Mutating a helical minibinder against a GyrI-like domain protein

The starting design is a 94-residue minibinder that lays its second and third helices against a GyrI-like small molecule binding domain-containing protein from Pseudonocardiaceae.

Target sequence: MTTDAVPTTPHLAAADEPELVVAPATTFVSLRGSGRPGTEAFYRAKRTVRTVERALPPARRVPGAGDVVEILYRYPEGSAPVGIADFYWVNPVDDLEYRVLAQVDPATTDEELAAAADGADVELHTLPGRLVVQVLHRGPFADERRTLADLGSLAAGHGLRRVGDHHEIHLDPFTASTPQDHLRTILRDPVGR

Starting binder sequence: GVDEADRELEEYRRGLEEVLAKLASGSLSDEELRQGFELLRSFKVAFLEMWRVFESLPPEDAARLRRELNEVFDLMEEVNKRLWKLRRARKAAQ

Structure prediction before any mutation:
């Protein structure tokens, strides 16, 4: 496999078909949570992160990020191992641990965050530039099961496996009542040999 | 076709409901617990194959069948949660 031709992607862009790319380094306001996505706690975490991000100085906002919220998912140490395709099929989904993320300028400081947090238990979190497989998923979250199978096939075809947390980037805002047919979600997994 | 997909989905729904009933009664043997996990694995394989078939159907049929498939998947997730809880409880008692 030649990796010298692997393109770099903008953070908030993905192809409609699975692709192998280099994702850029990013910085976030982050809130940890656990349990099943789509619960009241999950939506409260999303609102908290957004509120804190908006309370930061305007210079810390990232152009184009808008209302984008991102999630990093993992299962606890000791859970049954999962790959890309079967991420949601093996372990009980209630076991998930996650970070809810809102992107901020990398110059953002812990002092600025503490001032904006107003007591919320948030922290700065960074992801490095890294090799990923990704795809733009259009439609209901339930259909991600099929999209992740395609993403896993791409990684396997390159002899790569997921080497970090499963990353979902929600390009469109949603609540529990939002119709899902038109939602856009980037499914992104860091990969390595 | 459409009729075979409907029948296969109903068979999985029925099997999952039977596992849920046995879980509720507290009567699952170790072999039945193993069989329950095998049913889940069977459904995961069937899910992907059915999804591929649905992609070739007229849009209205495909949309209905995907909705029904996802309903059976939700039932599978509830069964999976309960089977894991039972397996963990039995390991803790050993």

All structures and changes in binding described here are computed, not measured.

The binder covers a loop region around target Trp89 and a helix carrying target Arg145. On binder helix 2, Lys44 rests against Trp89 and hydrogen bonds to its backbone, while Phe47 touches both Trp89 and Arg145. Further along, Leu48 meets target Ala149, Trp51 lies over target Asp143 and Arg146, and Glu55 forms a salt bridge with Arg146.

On binder helix 3, Asn70 hydrogen bonds to target Asp143 and Arg145, and Phe73 joins Phe47 against Trp89 and Arg145. Binder Asp74 and Glu77 both pair with Arg145, and Glu77 also reaches target Arg36. Binder Asn80 and Trp84 hydrogen bond to the backbone of target Val90, and binder Lys81 and Arg88 pair with target Asp94 and Asp95, respectively. Each round mutates the best design so far, called the parent.

Round 1 makes A5I+R52K, and the variant should bind the target about as well as the parent. Binder positions 5, in helix 1, and 52, in helix 2, make no lasting contact with the target before or after mutation. The hydrogen bond from binder Asn70 to target Arg145 drops out at no apparent cost. The starting design remains the parent.

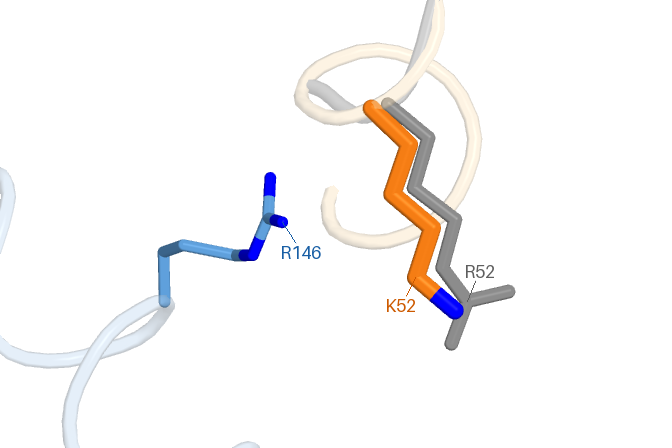
R52K is shown with target Arg146, with the old side chain in gray, the new one in orange and the target residue in blue. The close-ups each come from a single predicted structure, whose polar contacts are dashed; the discussion ignores those that don't recur across predictions.

Round 2 introduces K44D+F73Y, which produces a large predicted loss in binding. In the parent, binder Lys44 and Phe73 both lean on target Trp89. The variant cannot be placed reliably on the target, so its contacts are unknown. A short, acidic side chain at position 44 may suit a loop containing target Asp86 poorly, but this round cannot separate the mutations. Neither is kept.

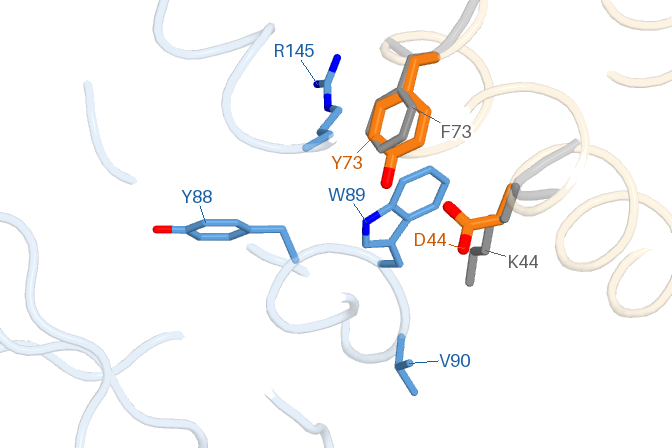
K44D+F73Y is laid onto the parent's pose, with target Tyr88, Trp89, Val90 and Arg145.

In round 3, D74G is predicted to impair binding severely. Glycine removes the helix 3 carboxylate that pairs with target Arg145, and no dependable binding mode emerges. The missing salt bridge may matter, but glycine also tends to destabilize helices, so the loss need not come from charge. The binder keeps Asp74.

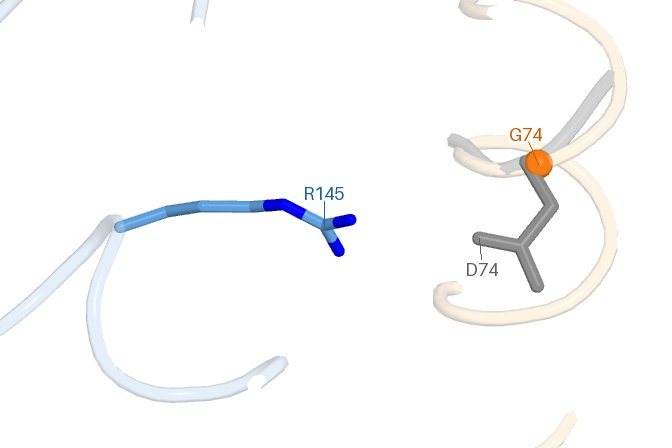
D74G is overlaid on the parent's pose beside target Arg145.

With K81R in round 4, the complex is expected to form much less readily. Binder Lys81, on helix 3, lies against target Asp94 in a salt bridge, whereas the arginine variant has no well-defined position on the target. Since the charge is unchanged, the bulkier, flat guanidinium group may be a poor fit here. The mutation is dropped.

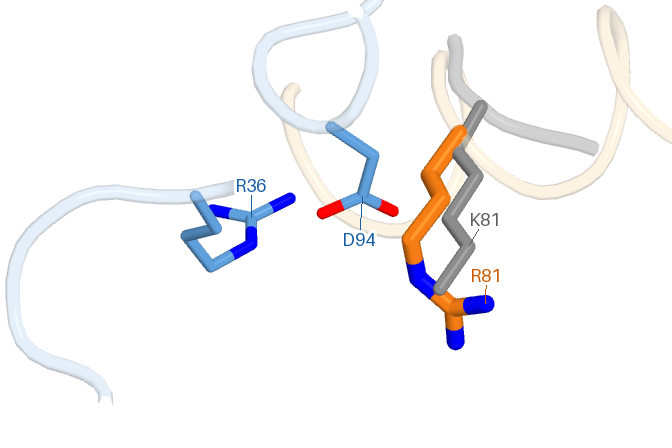
K81R is shown with target Arg36 and Asp94.

Round 5 tests F47M, and this variant should bind far less tightly than the parent. The ring of binder Phe47 sits against target Trp89 and Arg145, and with methionine the modelled complex becomes uncertain. Indole and guanidinium groups both pack well with aromatic rings, so a flexible chain is probably an inadequate substitute despite being hydrophobic. Phe47 stays.

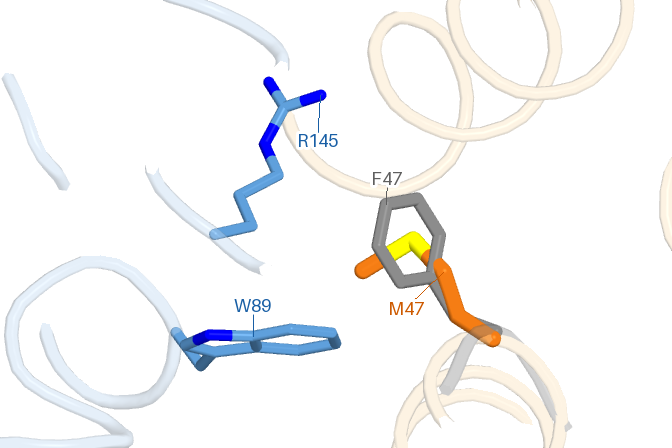
F47M is placed on the parent's pose with target Trp89 and Arg145.

Introduced into the parent in round 6, E77Q produces a large predicted gain in binding. Binder Glu77 gives up its salt bridges to target Arg36 and Arg145, and the neutral Gln77 settles against target Val93. Elsewhere, binder Phe43 comes into contact with target Trp89, and binder Asp74 loses its salt bridge to Arg145. Burying a carboxylate means stripping away its water, and a plausible reading is that an amide of similar size costs less to bury and lets the binder sit better on the loop. The E77Q variant becomes the parent.

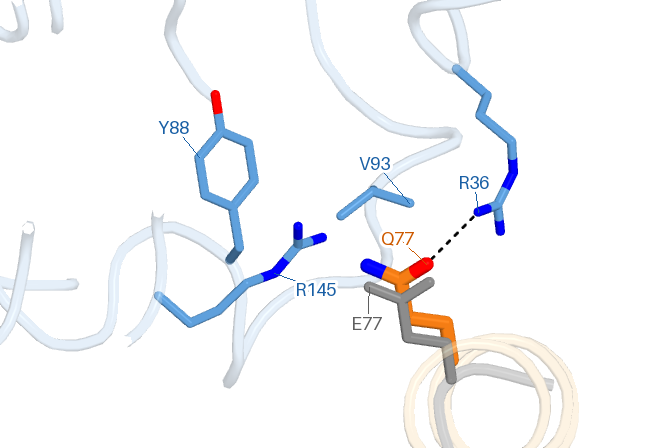
E77Q is shown with target Arg36, Tyr88, Val93 and Arg145.

In round 7, N80T has essentially no effect on predicted binding. On helix 3, the hydrogen bond from Asn80 to the backbone of target Val90 gives way to packing between Thr80 and target Pro92. The new contact may roughly compensate for the old one. The parent retains Asn80.

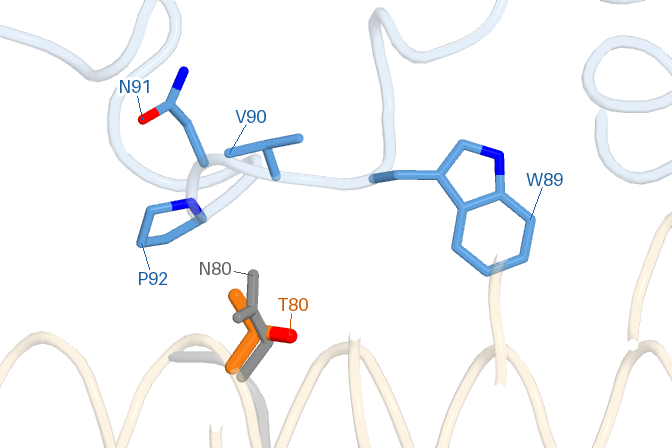
N80T is shown beside target Trp89, Val90, Asn91 and Pro92.

With E55R in round 8, the complex is expected to form less readily. In this parent, Glu55 on helix 2 only grazes target Arg146. Arg55 finds no stable partner, and binder Trp51 loses its contact with target Asp143. A positive charge near Arg146 may push this end of the helix away from the target. The mutation is not carried forward.

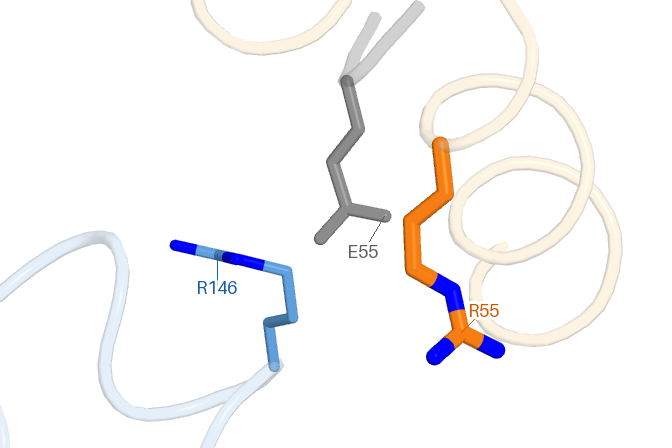
E55R is shown with target Arg146.

Round 9 combines R66F+F73Y on helix 3, and the variant should bind much less tightly than the parent. Binder Arg66 has no persistent target contact beforehand, while Phe73 lies against target Trp89 and Arg145. The variant's placement is too uncertain to give new contacts, and the loss cannot be assigned to either mutation from this round. The parent is unchanged.

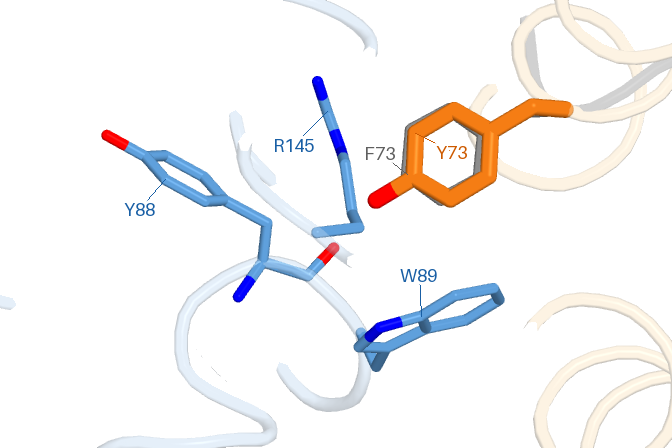
F73Y is laid onto the parent's pose with target Tyr88, Trp89 and Arg145.

Round 10 introduces F47Y, which produces a predicted gain in binding. Binder Tyr47 contacts target Trp89 and Arg145 just as phenylalanine does, so the contacts do not explain what the hydroxyl adds. Taken with the methionine result, this suggests that the position prefers an aromatic ring and has room for a polar tip. F47Y joins E77Q in the parent.

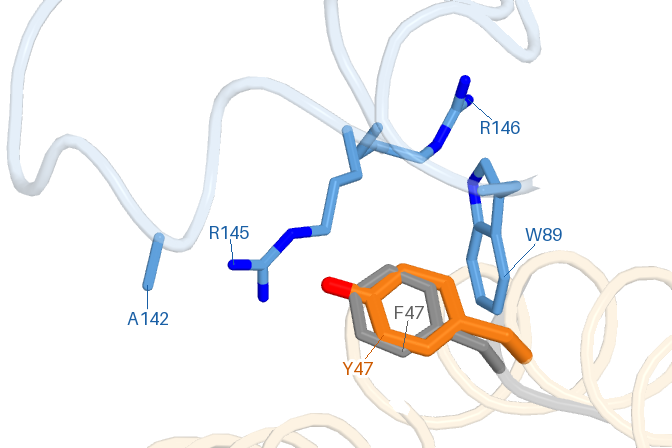
F47Y is shown with target Trp89, Ala142, Arg145 and Arg146.

When introduced in round 11, N70D+N80F sharply impairs modelled binding. In the parent's helix 3, Asn70 touches target Ala142 and hydrogen bonds to Asp143, while Asn80 bonds to the backbone of target Val90. The variant yields no trustworthy complex. Aspartate could be repelled by Asp143, and phenylalanine could crowd a site that accepts the small asparagine and threonine. Either or both may be responsible, and both are discarded.

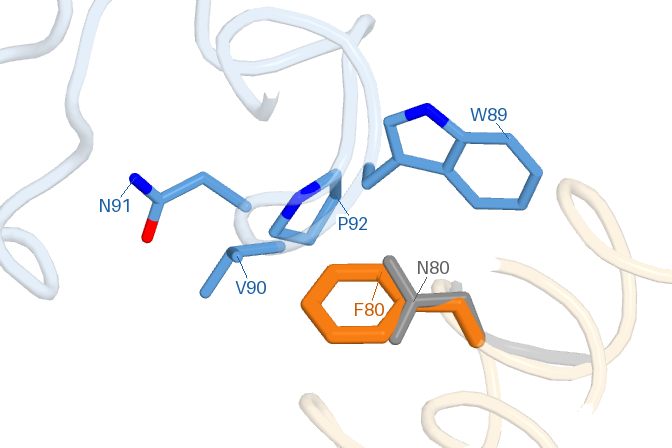
N80F is overlaid on the parent's pose with target Trp89, Val90, Asn91 and Pro92.

With K44S in round 12, the complex is predicted to form far less readily. Binder Lys44 now lies along target Asp86 and Trp89 and makes a salt bridge with Asp86. The serine variant has no reliable placement, and its side chain is probably too short to replace either the packing or the polar contact. The parent keeps Lys44.

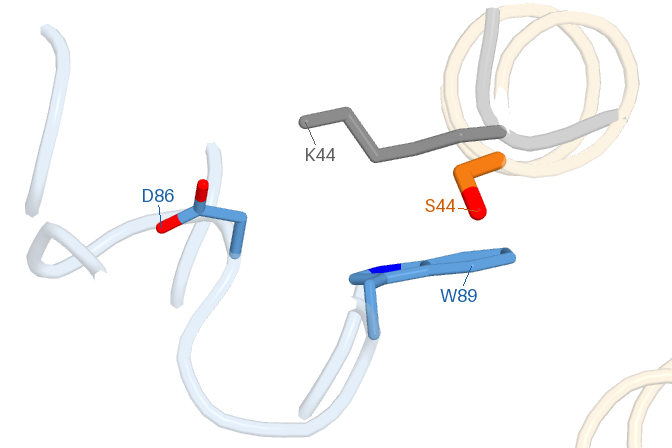
K44S is placed on the parent's pose beside target Asp86 and Trp89.

Round 13 makes K44H+F73Y, and the variant should bind more tightly than the parent. Binder His44 stays against target Asp86 and Trp89, exchanging the lysine's salt bridge for a hydrogen bond to Trp89. Binder Tyr73 preserves the packing against Trp89 and Arg145 and adds a hydrogen bond to the backbone of target Tyr88. Binder Gln77 also gains a bond to that backbone, while the salt bridge between binder Glu55 and target Arg146 is lost.

The benefit plausibly comes from hydrogen bonding to the loop without sacrificing packing, though neither mutation is tested alone. F73Y also appears in the losses of rounds 2 and 9, so its partner mutations or the different parents probably account for the contrast. Both mutations are carried forward.

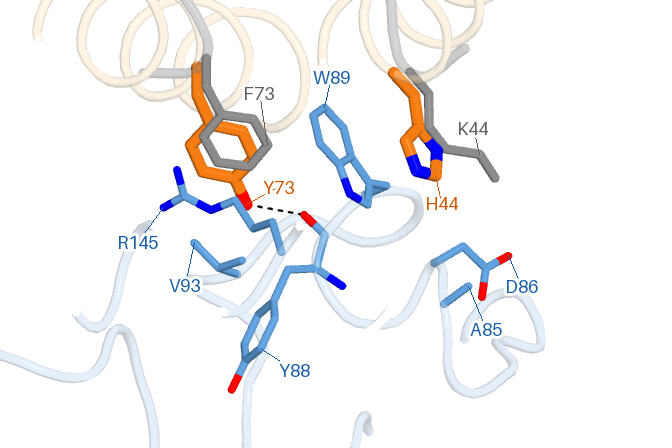
K44H+F73Y is shown with target Ala85, Asp86, Tyr88, Trp89, Val93 and Arg145.

Introduced in round 14, E55A+Q77F produces a large predicted loss in binding. Binder Glu55 makes only marginal contact with target Arg146, whereas binder Gln77 rests on target Val93 and hydrogen bonds to the backbones of Tyr88 and Val93. No convincing arrangement is found for the variant. Phenylalanine is bulkier and cannot supply those bonds, which makes Q77F the likelier cause, although it is not isolated. Neither mutation is kept.

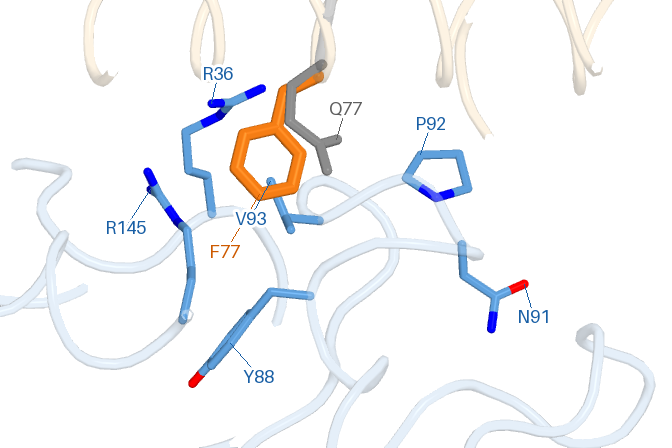
Q77F is laid onto the parent's pose with target Arg36, Tyr88, Asn91, Pro92, Val93 and Arg145.

In round 15, R66Y is predicted to impair binding greatly. Binder Arg66, on helix 3, merely brushes target Asp143, yet the tyrosine variant cannot be positioned with any certainty. So light a contact does not explain the size of the loss. Arginine may offer longer-range attraction to Asp143, or an aromatic ring may fit badly here, and either reading also agrees with the R66F variant of round 9. Arg66 stays.

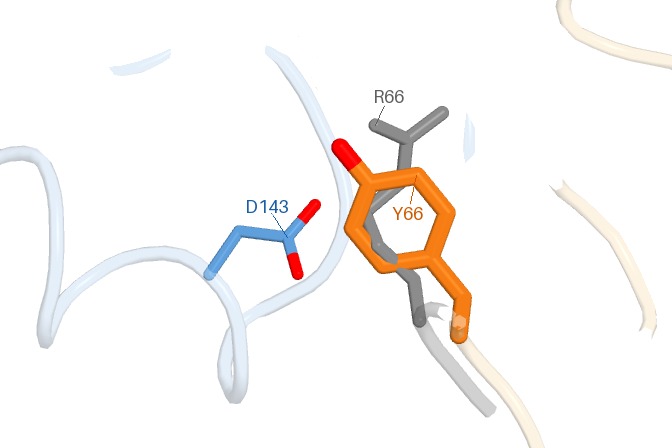
R66Y is overlaid on the parent's pose beside target Asp143.

The best design overall is the round 13 variant, carrying K44H+F47Y+F73Y+E77Q. It is predicted to bind far better than the starting design, and its interface is modelled with confidence.

Final binder sequence: GVDEADRELEEYRRGLEEVLAKLASGSLSDEELRQGFELLRSFHVAYLEMWRVFESLPPEDAARLRRELNEVYDLMQEVNKRLWKLRRARKAAQ

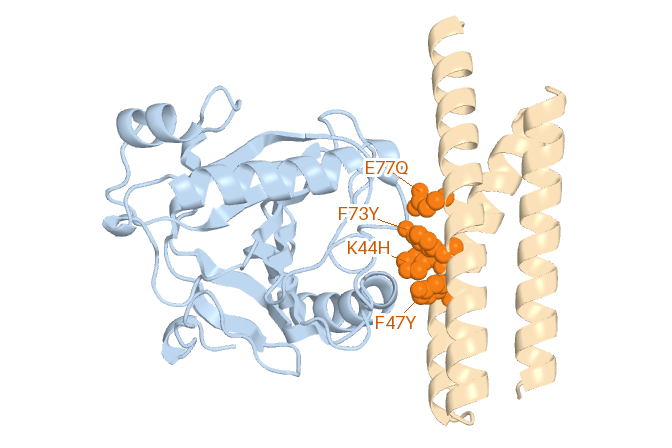
The whole final complex is shown with the target in pale blue, the binder in pale orange and the side chains that differ from the start as orange spheres.

For this target, the predictions favor an aromatic core against Trp89 and Arg145, bordered by hydrogen bonds to the target loop. Tyrosines at binder positions 47 and 73 supply that core, with binder Phe43 and Met76 also contacting Trp89. Position 44 appears to need a side chain that both packs against the loop and makes a polar contact, as lysine and histidine do. At position 77, neutral glutamine, which ends up bonded to the target backbone, is strongly favored over glutamate despite the nearby target arginines.

Around this core, the favored binder keeps a small polar residue at 80, lysine at 81 opposite target Asp94, and arginine at 66. It also retains the contacts of Leu48, Trp51, Asn70, Trp84 and Arg88, whose individual contributions are untested. The predictions argue against methionine at 47, serine at 44, glycine at 74, arginine at 55 or 81, and tyrosine at 66. Aspartate at 44 or 70 and phenylalanine at 66, 77 or 80 also look unfavorable, though that evidence comes only from paired mutations.